# Side-chain swaps in an antibody Fv against a DUF1090 family protein

The target is a DUF1090 family protein from Chitinibacteraceae: MKSTLVMMLLLSSCVALAEQYYQADPAKLAQLEAQRCAKLQKENNLINQRLSGNNKPYDIAKMKDRQKVLQADYAKFCTK

The starting Fv, numbered sequentially along each chain: VH: QITLKESGPTLVKPTQTLTLTCTFSGFSSTTPGIAISWIRQPPGKALEWLASIYVEDFKAYNPSLKSRLTVTKDTSKNQVVLTMTNMDPVDTATYYCARSDGYSFDYWGQGTLVTVSS VL: DIQMTQSPSSLSTSVGDRVTITCRASQDIEVALAWYQQKPGKAPKLLIYDADTLQSGVASRFSGSGSGTDFTFTISSLQPEDVATYFCQQGWFSPDTFGQGTKLEIK

This is the structural model for those sequences.
């Protein structure tokens, strides 16, 4: 009922908006977000495991910079 | 609209020092985890990583070439400079600058062929 | 240094065929593997990063899989514009290292 009304209104204005709107699937979007957040956590955990061992200075610096990005992305997309 | 472009000499004599400049646009060199990297490819051969420089002014060099390489950056000009000393004919290659993000190189310049010949 | 070994070194196949290229790392590199396409006289183009993630703007016929030491790159249906050399790269252990490449041609 509501989806039909929104589609009729969007067809009167823009095909791109109609496609964007009816392609949205809250359950699928939630699944994709959960997959992103799981990947972010998995990589952060792998980096923590590796940093507990012996590493070359270049690898330590690369991993720490990568962690800053992962943690910022996690805070942005995964802590709602 | 991320771009990188290499500039510098295309012909260098043995023992001379090569200086290459990477000019980039469309991204900030101050973004954490982003580096500008130098990579070369001898004709018909595999790519070889040379050096990277990060926003925190951290520099990294291929250990096999470390004594010959220097990388610096000028953030105000969006430029990174590679210097390689004591050039030899085996150093003939196409030299690329590229953006590093994570574990890979996501945007590359067109490359510049540097020939080392007397 | 981590040695990256690709197979095959060259491949000739038909438009529409499925193409498979493999890459083996001499040590466990987790998922820190990328695949590149390089056409003659051009810079490499990143296709796949983190072993299986498609770069933005890259066609969906390209894919990657694997972790640890054994990795696979696939073109689901070869197109004429896919004639190029393909190579892998690891970024887990310094120095970053590249495979020698696989030349892909159309018969």
């Amino acid at each position: 009922m509501k989806s039909t009304l929104v589609m009729m209104l969007l067809l009167s204005s823009c095909v791109a908006l109609a496609e964007q709107y009816y392609q949205a699937d809250p359950a699928k979007l939630a699944q994709l977000e959960a997959q992103r957040c799981a990947k972010l956590q998995k990589e952060n955990n792998l980096i923590n495991q590796r940093l507990s061992g012996n590493n070359k200075p270049y690898d330590i610096a690369k991993m720490k910079d990568r962690q800053k990005v992962l943690q910022a992305d996690y805070a942005k997309f995964c802590t709602k | 609209q991320i771009t990188l472009k290499e500039s510098g000499p295309t012909l260098v004599k043995p023992t001379q020092t090569l200086t290459l400049t990477c000019t980039f646009s469309g991204f900030s060199s101050t973004t954490p985890g982003i580096a500008i990297s130098w990579i070369r490819q001898p004709p018909g051969k595999a790519l070889e990583w040379l050096a990277s420089i990060y926003v925190e002014d951290f520099k990294a060099y291929n250990p096999s070439l470390k004594s010959r390489l220097t990388v610096t950056k000028d953030t105000s000009k969006n430029q990174v400079v590679l210097t390689m000393t004591n050039m030899d004919p085996v150093d003939t290659a196409t030299y690329y600058c590229a953006r590093s993000d994570g574990y890979s190189f996501d945007y590359w310049g067109q490359g510049t062929l540097v020939t080392v010949s007397s | 240094d981590i040695q990256m070994t690709q197979s095959p070194s060259s491949l000739s196949t038909s438009v529409g065929d499925r193409v498979t290229i493999t890459c083996r790392a001499s040590q466990d590199i987790e998922v820190a593997l990328a695949w590149y396409q390089q056409k003659p006289g051009k810079a490499p183009k990143l296709l796949i990063y983190d072993a299986d993630t498609l770069q933005s703007g890259v066609a969906s016929r390209f894919s990657g899989s694997g972790s640890g030491t054994d990795f696979t790159f696939t073109i689901s249906s070869l197109q004429p514009e896919d004639v190029a050399t393909y190579f892998c790269q690891q970024g887990w252990f310094s120095p970053d290292t590249f495979g020698q490449g696989t030349k892909l041609e159309i018969k």

All structures and binding effects here are computed predictions, and none has been measured in an experiment.

## Mutant 1: light E30R

Light E30R is expected to lower affinity for the target sharply. In CDR-L1, E30 rests against target L46, while with arginine the complex has no dependable predicted pose. A longer, positive side chain may fit poorly beside that leucine. The starting design remains the parent sequence, the best so far.

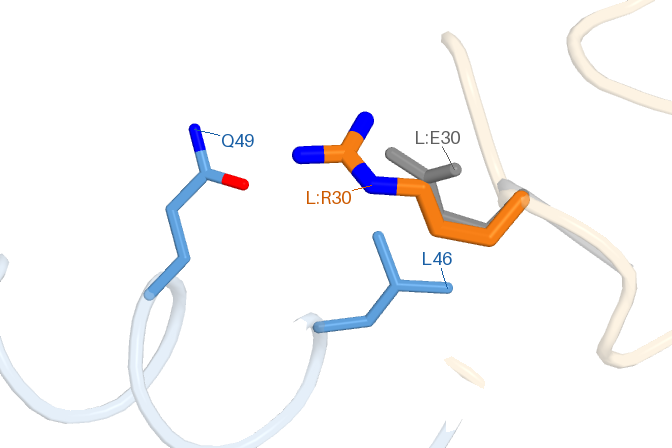
Light E30R near target L46 and Q49, with the old side chain gray, the new one orange and target residues blue. Each close-up shows one of several predicted models, with close polar atoms joined by dashes; a bond that most other predictions lack is treated as absent in the text.

## Mutant 2: heavy Y103L

The heavy Y103L variant is one to drop, with far worse predicted binding. This CDR-H3 tyrosine lies against target E43 and hydrogen bonds to it. Leucine has neither the flat ring nor the hydroxyl, and the mutant cannot be placed reliably on the target, so either feature could matter.

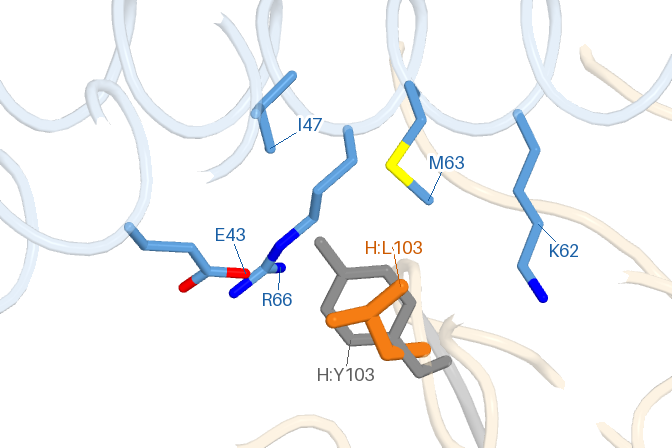
Heavy Y103L among target E43, I47, K62, M63 and R66.

## Mutant 3: light S94Y

What light S94Y does, basically, is cut predicted binding severely. S94 in CDR-L3 touches target Y58 and makes backbone hydrogen bonds with target K56 and D59. No clear binding mode emerges with tyrosine, whose bulk probably keeps the loop from approaching closely enough to form those bonds.

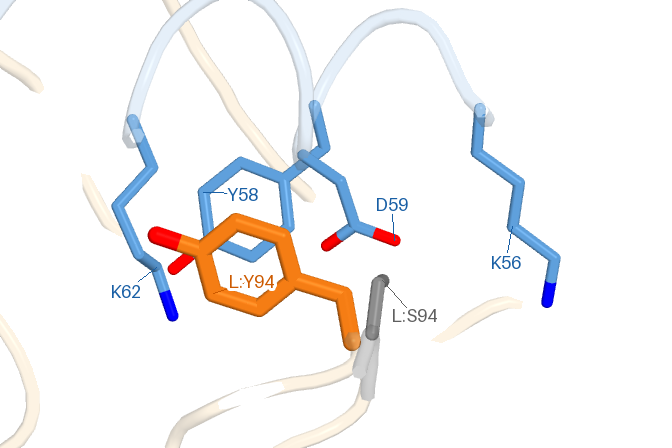
Light S94Y beside target K56, Y58, D59 and K62.

## Mutant 4: heavy G33K + light D50W

With heavy G33K + light D50W in place, the modelled target is engaged far worse than by the parent sequence. Heavy G33 only grazes target D65 and V69, whereas light D50 forms a salt bridge with target R66, despite the like charge of target E43 nearby. Trading that bridge for a bulky ring is a plausible cost, but the mutant's pose is uncertain and neither swap is isolated.

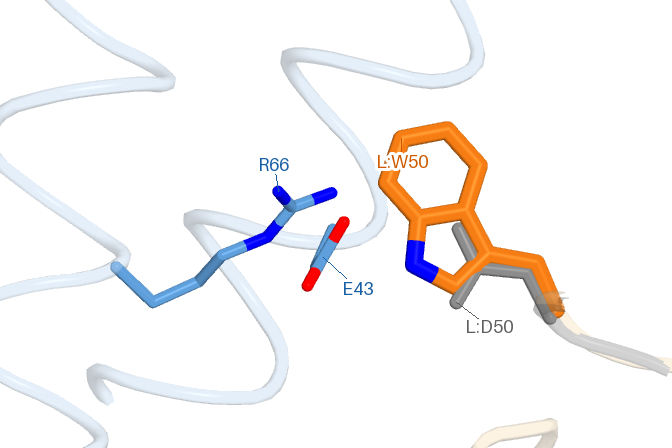
Light D50W with target E43 and R66.

## Mutant 5: heavy G33F

Checked in silico, heavy G33F looks like a wash. Where glycine hardly reaches the target, the CDR-H1 phenylalanine lies across A61, D65 and K68, and heavy S52 gains a hydrogen bond to target Y58. Meanwhile heavy Y103 leaves target E43 for R66. The gains and losses may cancel, and the swap is not kept.

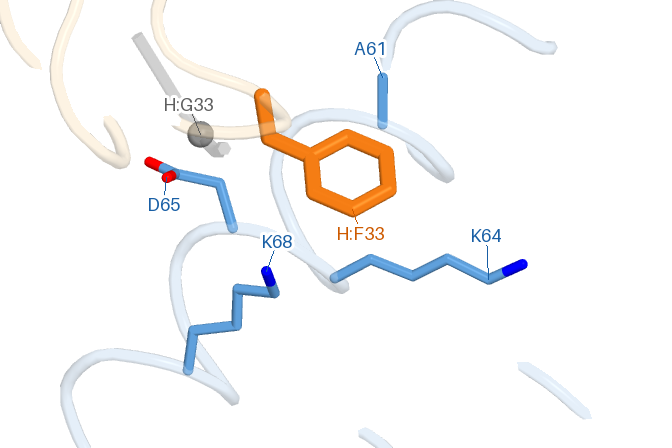
Heavy G33F alongside target A61, K64, D65 and K68.

## Mutant 6: heavy V55Y

Heavy V55Y is worth a look, because it improves predicted binding. The CDR-H2 valine has no consistent partner, but tyrosine sits against target D65 and hydrogen bonds to K68. Light S94 also adds a hydrogen bond to target D59. Extra reach and a polar tip seem to suit this charged stretch of helix, and V55Y joins the parent sequence.

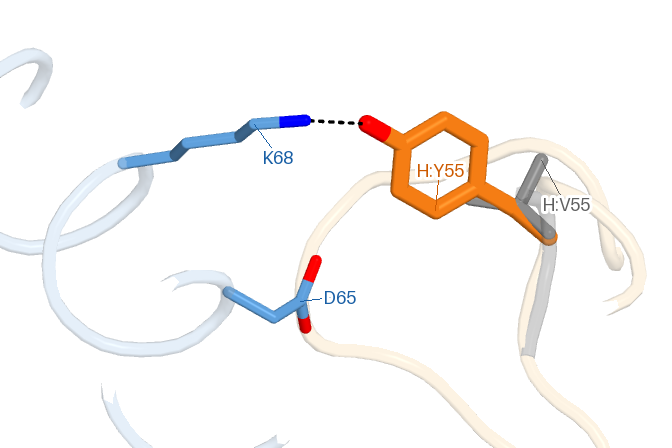
Heavy V55Y with target D65 and K68.

## Mutant 7: light E30S + light S56L

Light E30S + light S56L is expected to raise affinity greatly. Serine at light 30 only brushes target E43 and L46, where glutamate leaned on L46, and light 56 has no lasting target contact in either form. The Fv shifts, bringing heavy Y54 onto target A61 and K62 and heavy S52 onto Y58, though some hydrogen bonds go, including that from heavy Y55 to target K68.

A smaller, neutral residue near acidic target E43 may let the Fv settle better, but neither swap is tested alone. Both are carried forward.

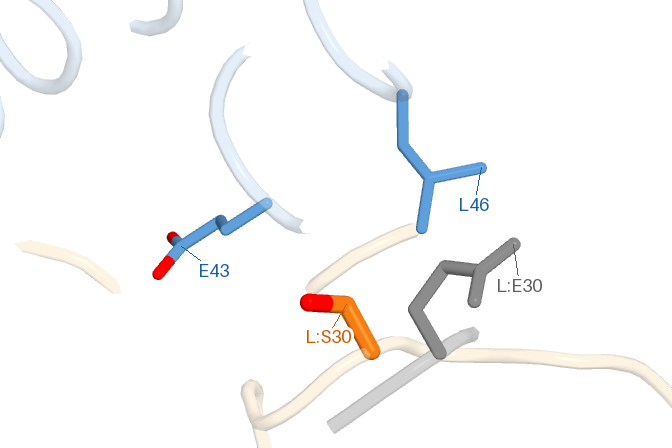
Light E30S next to target E43 and L46.

## Mutant 8: heavy Y55F + light D50N

The heavy Y55F + light D50N variant is a drop, predicted to bind much worse. Heavy Y55, now hydrogen bonded to target D65, loses its hold along with its hydroxyl. Neutral N50 in the light chain gives up the salt bridge to target R66. The pose moves and heavy Y54 also lets go of D65. Both swaps roughly preserve shape, which suggests that the lost polar chemistry matters at one or both sites.

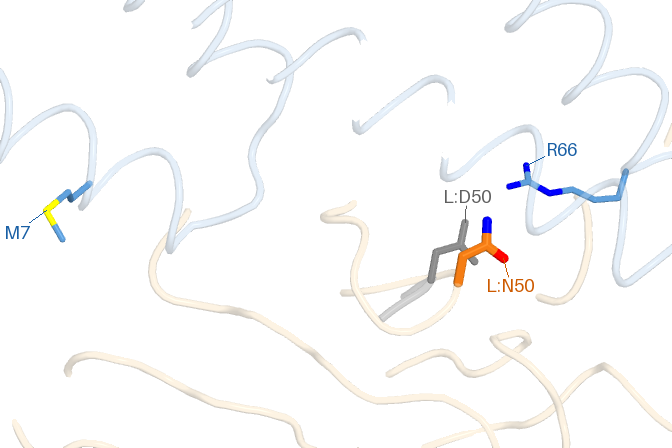
Light D50N with target M7 and R66.

## Mutant 9: heavy A60V

What heavy A60V does, basically, is reduce computed binding. Alanine and valine both touch target Y58, but with valine heavy S52 loses that ring and heavy Y54 loses target K62. New contacts elsewhere, such as heavy Y103 on K62, do not compensate. The branched side chain may crowd the space around Y58.

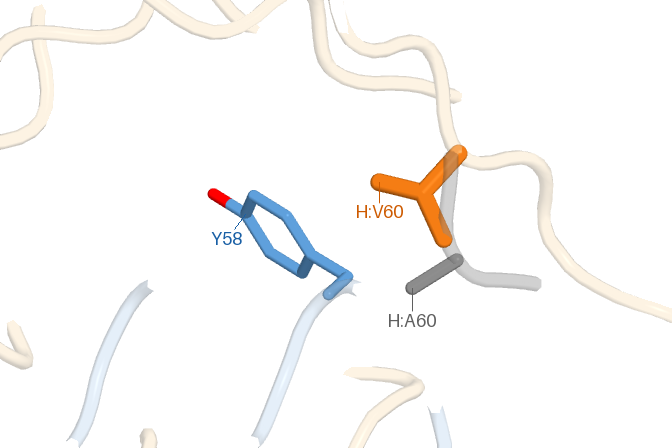
Heavy A60V beside target Y58.

## Mutant 10: light W92K

With light W92K in place, predicted engagement is far poorer than with the parent sequence. The CDR-L3 tryptophan covers target L46, I47 and R50 and makes a backbone hydrogen bond to R50. The lysine mutant finds no convincing placement, likely because it uncovers a hydrophobic patch and brings positive charge toward an arginine.

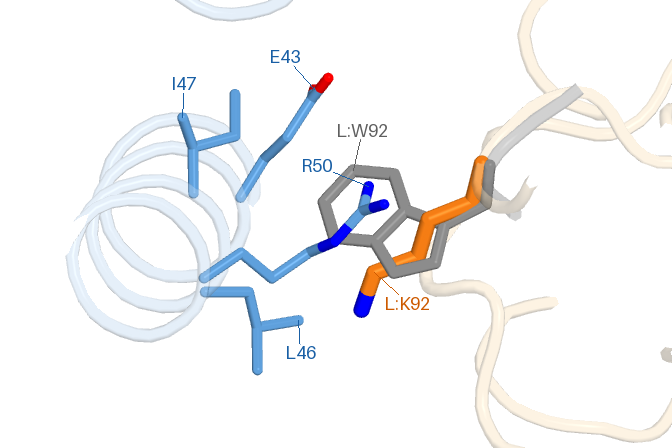
Light W92K among target E43, L46, I47 and R50.

## Mutant 11: heavy P32T + heavy A60W + light L54S

Checked in silico, heavy P32T + heavy A60W + light L54S looks like a major downgrade. Heavy T32 skims target D65 and K68, which proline did not, and light 54 stays out of the interface. Heavy W60 reaches target P57 as well as Y58, the Fv repositions, and heavy F58 loses target A61. Excess bulk at heavy 60 would agree with the valine result, although the other swaps may contribute.

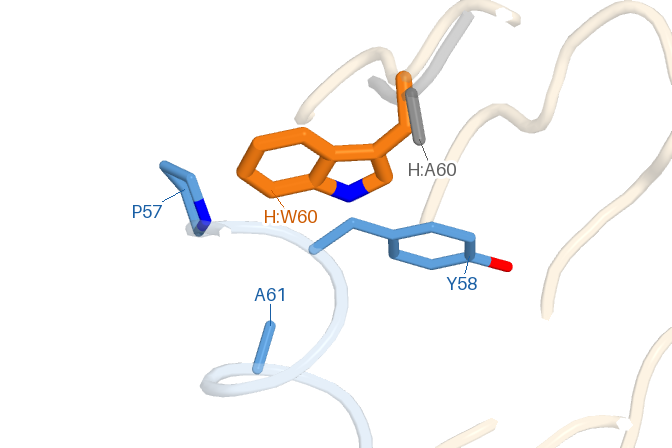
Heavy A60W near target P57, Y58 and A61.

## Mutant 12: light S30T

Light S30T is worth a look, because it hardly moves predicted binding. Threonine makes firmer contact with target L46, and light D28 gains a salt bridge to target K42, yet no benefit follows. The position appears to accept either small, neutral residue, and the parent sequence keeps serine.

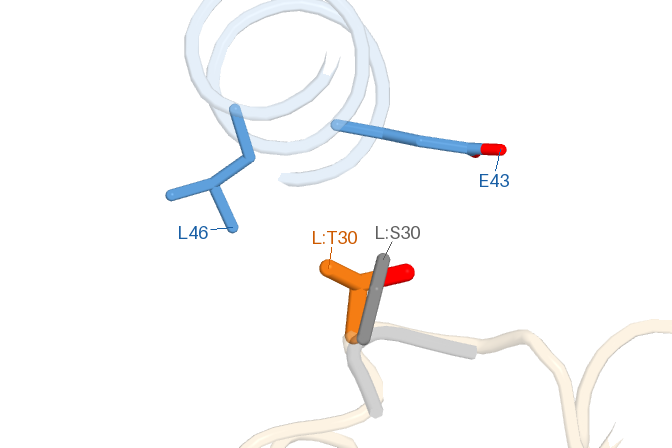
Light S30T with target E43 and L46.

## Mutant 13: heavy Y54F

Heavy Y54F is expected to lower affinity. The ring still lies along target Y58, A61 and K62, but the contact and hydrogen bond with D65 disappear. The pose changes too, and heavy Y103 loses its hydrogen bond to target E43. Since only a hydroxyl is removed, its link to D65 probably helps position the Fv.

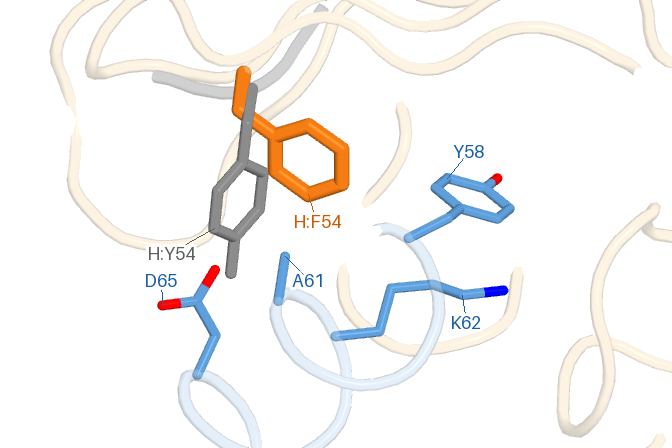
Heavy Y54F alongside target Y58, A61, K62 and D65.

## Mutant 14: heavy Y54N + heavy D101P + light Y49N

The heavy Y54N + heavy D101P + light Y49N variant is one to drop, with weaker modelled binding. Heavy N54 keeps a hydrogen bond to target D65 but no longer reaches Y58, A61 or K62. The other positions previously had no stable contacts. Now heavy P101 touches target V69 and makes a backbone hydrogen bond to R66, which light N49 just grazes.

In the altered pose, heavy Y55 and Y103 both lose their hydrogen bonds. Heavy 54 may need reach as well as polarity, though the combined swaps leave that open.

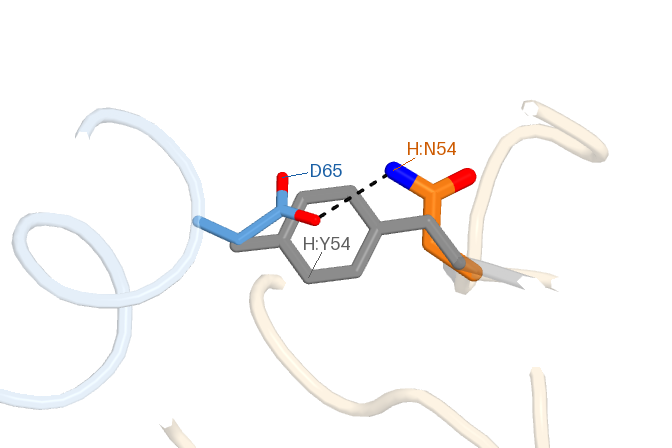
Heavy Y54N with target D65.

## Mutant 15: light S30H + light V31N + light W92Q

What light S30H + light V31N + light W92Q does is reduce predicted binding drastically. Light S30 and V31 make only glancing contacts around target E43, while W92 spans target L46, I47 and R50. There is no trustworthy pose to inspect, but given W92K, losing the large aromatic surface is the leading suspect.

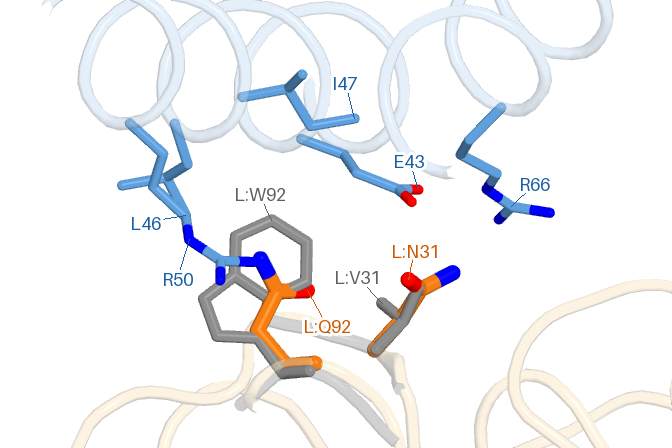
Light W92Q and V31N near target E43, L46, I47, R50 and R66.

## Mutant 16: heavy Y54R + heavy F58I + light F93T

With heavy Y54R + heavy F58I + light F93T in place, the target is predicted to be engaged better than by the parent sequence. Heavy R54 still lies against target Y58 and A61, hydrogen bonds to the A61 backbone and forms a salt bridge with D65. Heavy I58 retains target Y58 but gives up P57 and A61. Light T93 hydrogen bonds to target R50, where phenylalanine simply rested, and light S94 gains hydrogen bonds to target K56.

Arginine plausibly combines the packing that phenylalanine kept at heavy 54 with the D65 link that asparagine kept, though its share of the gain is not isolated. All three swaps enter the parent sequence.

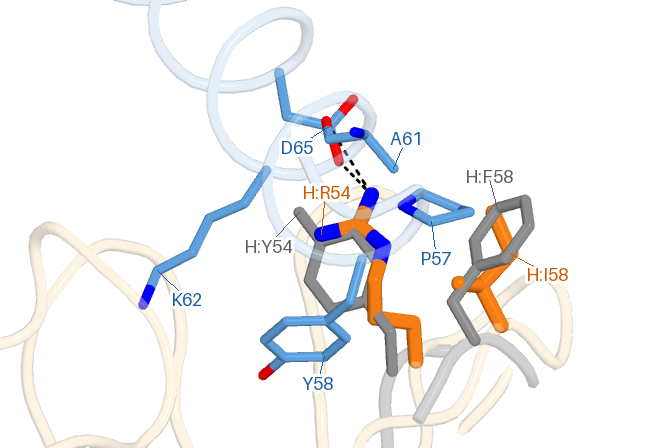
Heavy Y54R and F58I with target P57, Y58, A61, K62 and D65.

## Mutant 17: light D52Y

Checked in silico, light D52Y looks like an even trade. The CDR-L2 aspartate forms a salt bridge with target K39, and tyrosine lies against the same lysine instead. Either the packing substitutes for the charge pair or neither contributes much. The parent sequence keeps D52.

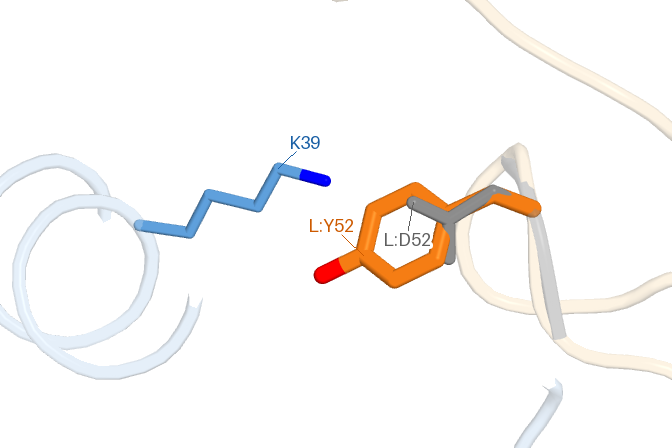
Light D52Y beside target K39.

## Mutant 18: heavy Y103A + light S30D

Heavy Y103A + light S30D is worth a look, because it impairs predicted binding. Alanine abandons the tyrosine's contacts with target E43 and R66 and scarcely reaches K62. Light D30 presses on target E43 and L46, putting two negative charges together. Lost packing and repulsion could both contribute, but the contacts do not explain why this pair costs less than Y103L did in the starting design.

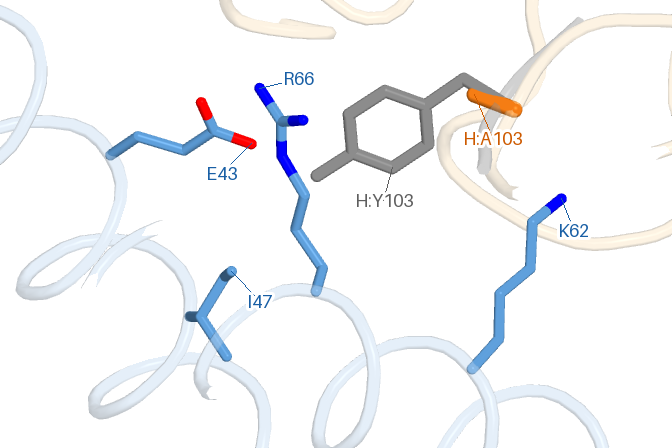
Heavy Y103A among target E43, I47, K62 and R66.

## The best design and what the target favors

Mutant 16 is the best overall and is predicted to bind far better than the start. It carries heavy Y54R + V55Y + F58I and light E30S + S56L + F93T.

Its sequence: VH: QITLKESGPTLVKPTQTLTLTCTFSGFSSTTPGIAISWIRQPPGKALEWLASIRYEDIKAYNPSLKSRLTVTKDTSKNQVVLTMTNMDPVDTATYYCARSDGYSFDYWGQGTLVTVSS VL: DIQMTQSPSSLSTSVGDRVTITCRASQDISVALAWYQQKPGKAPKLLIYDADTLQLGVASRFSGSGSGTDFTFTISSLQPEDVATYFCQQGWTSPDTFGQGTKLEIK

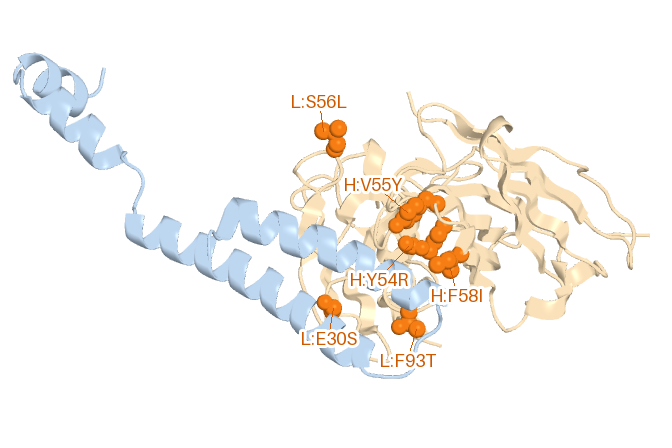
The whole final complex, with the target pale blue, the binder pale orange and side chains that differ from the start as orange spheres.

On the heavy chain, the predictions favor long side chains with polar tips facing target D65: arginine or tyrosine at 54 and tyrosine at 55. Heavy S52, I58 and A60 surround target Y58, with 60 best kept small. Tyrosine is preferred at heavy 103, between target E43 and R66.

On the light chain, they favor W92 over the target's L46, I47 and R50 patch, and a small S94 that lets the backbone approach target K56 and D59. Light 30 does best small and neutral, and threonine at 93 offers target R50 a hydrogen bond. Light D50 and D96 pair with target R66 and K62, though neither is tested alone, while light D52 is replaceable by tyrosine.

The predictions argue against bulk at heavy 60 or light 94, charge at light 30, replacing light W92 or heavy Y103, and stripping the polar groups that meet target D65. Extra contacts alone, as with heavy G33F or light S30T, do not guarantee better predicted binding.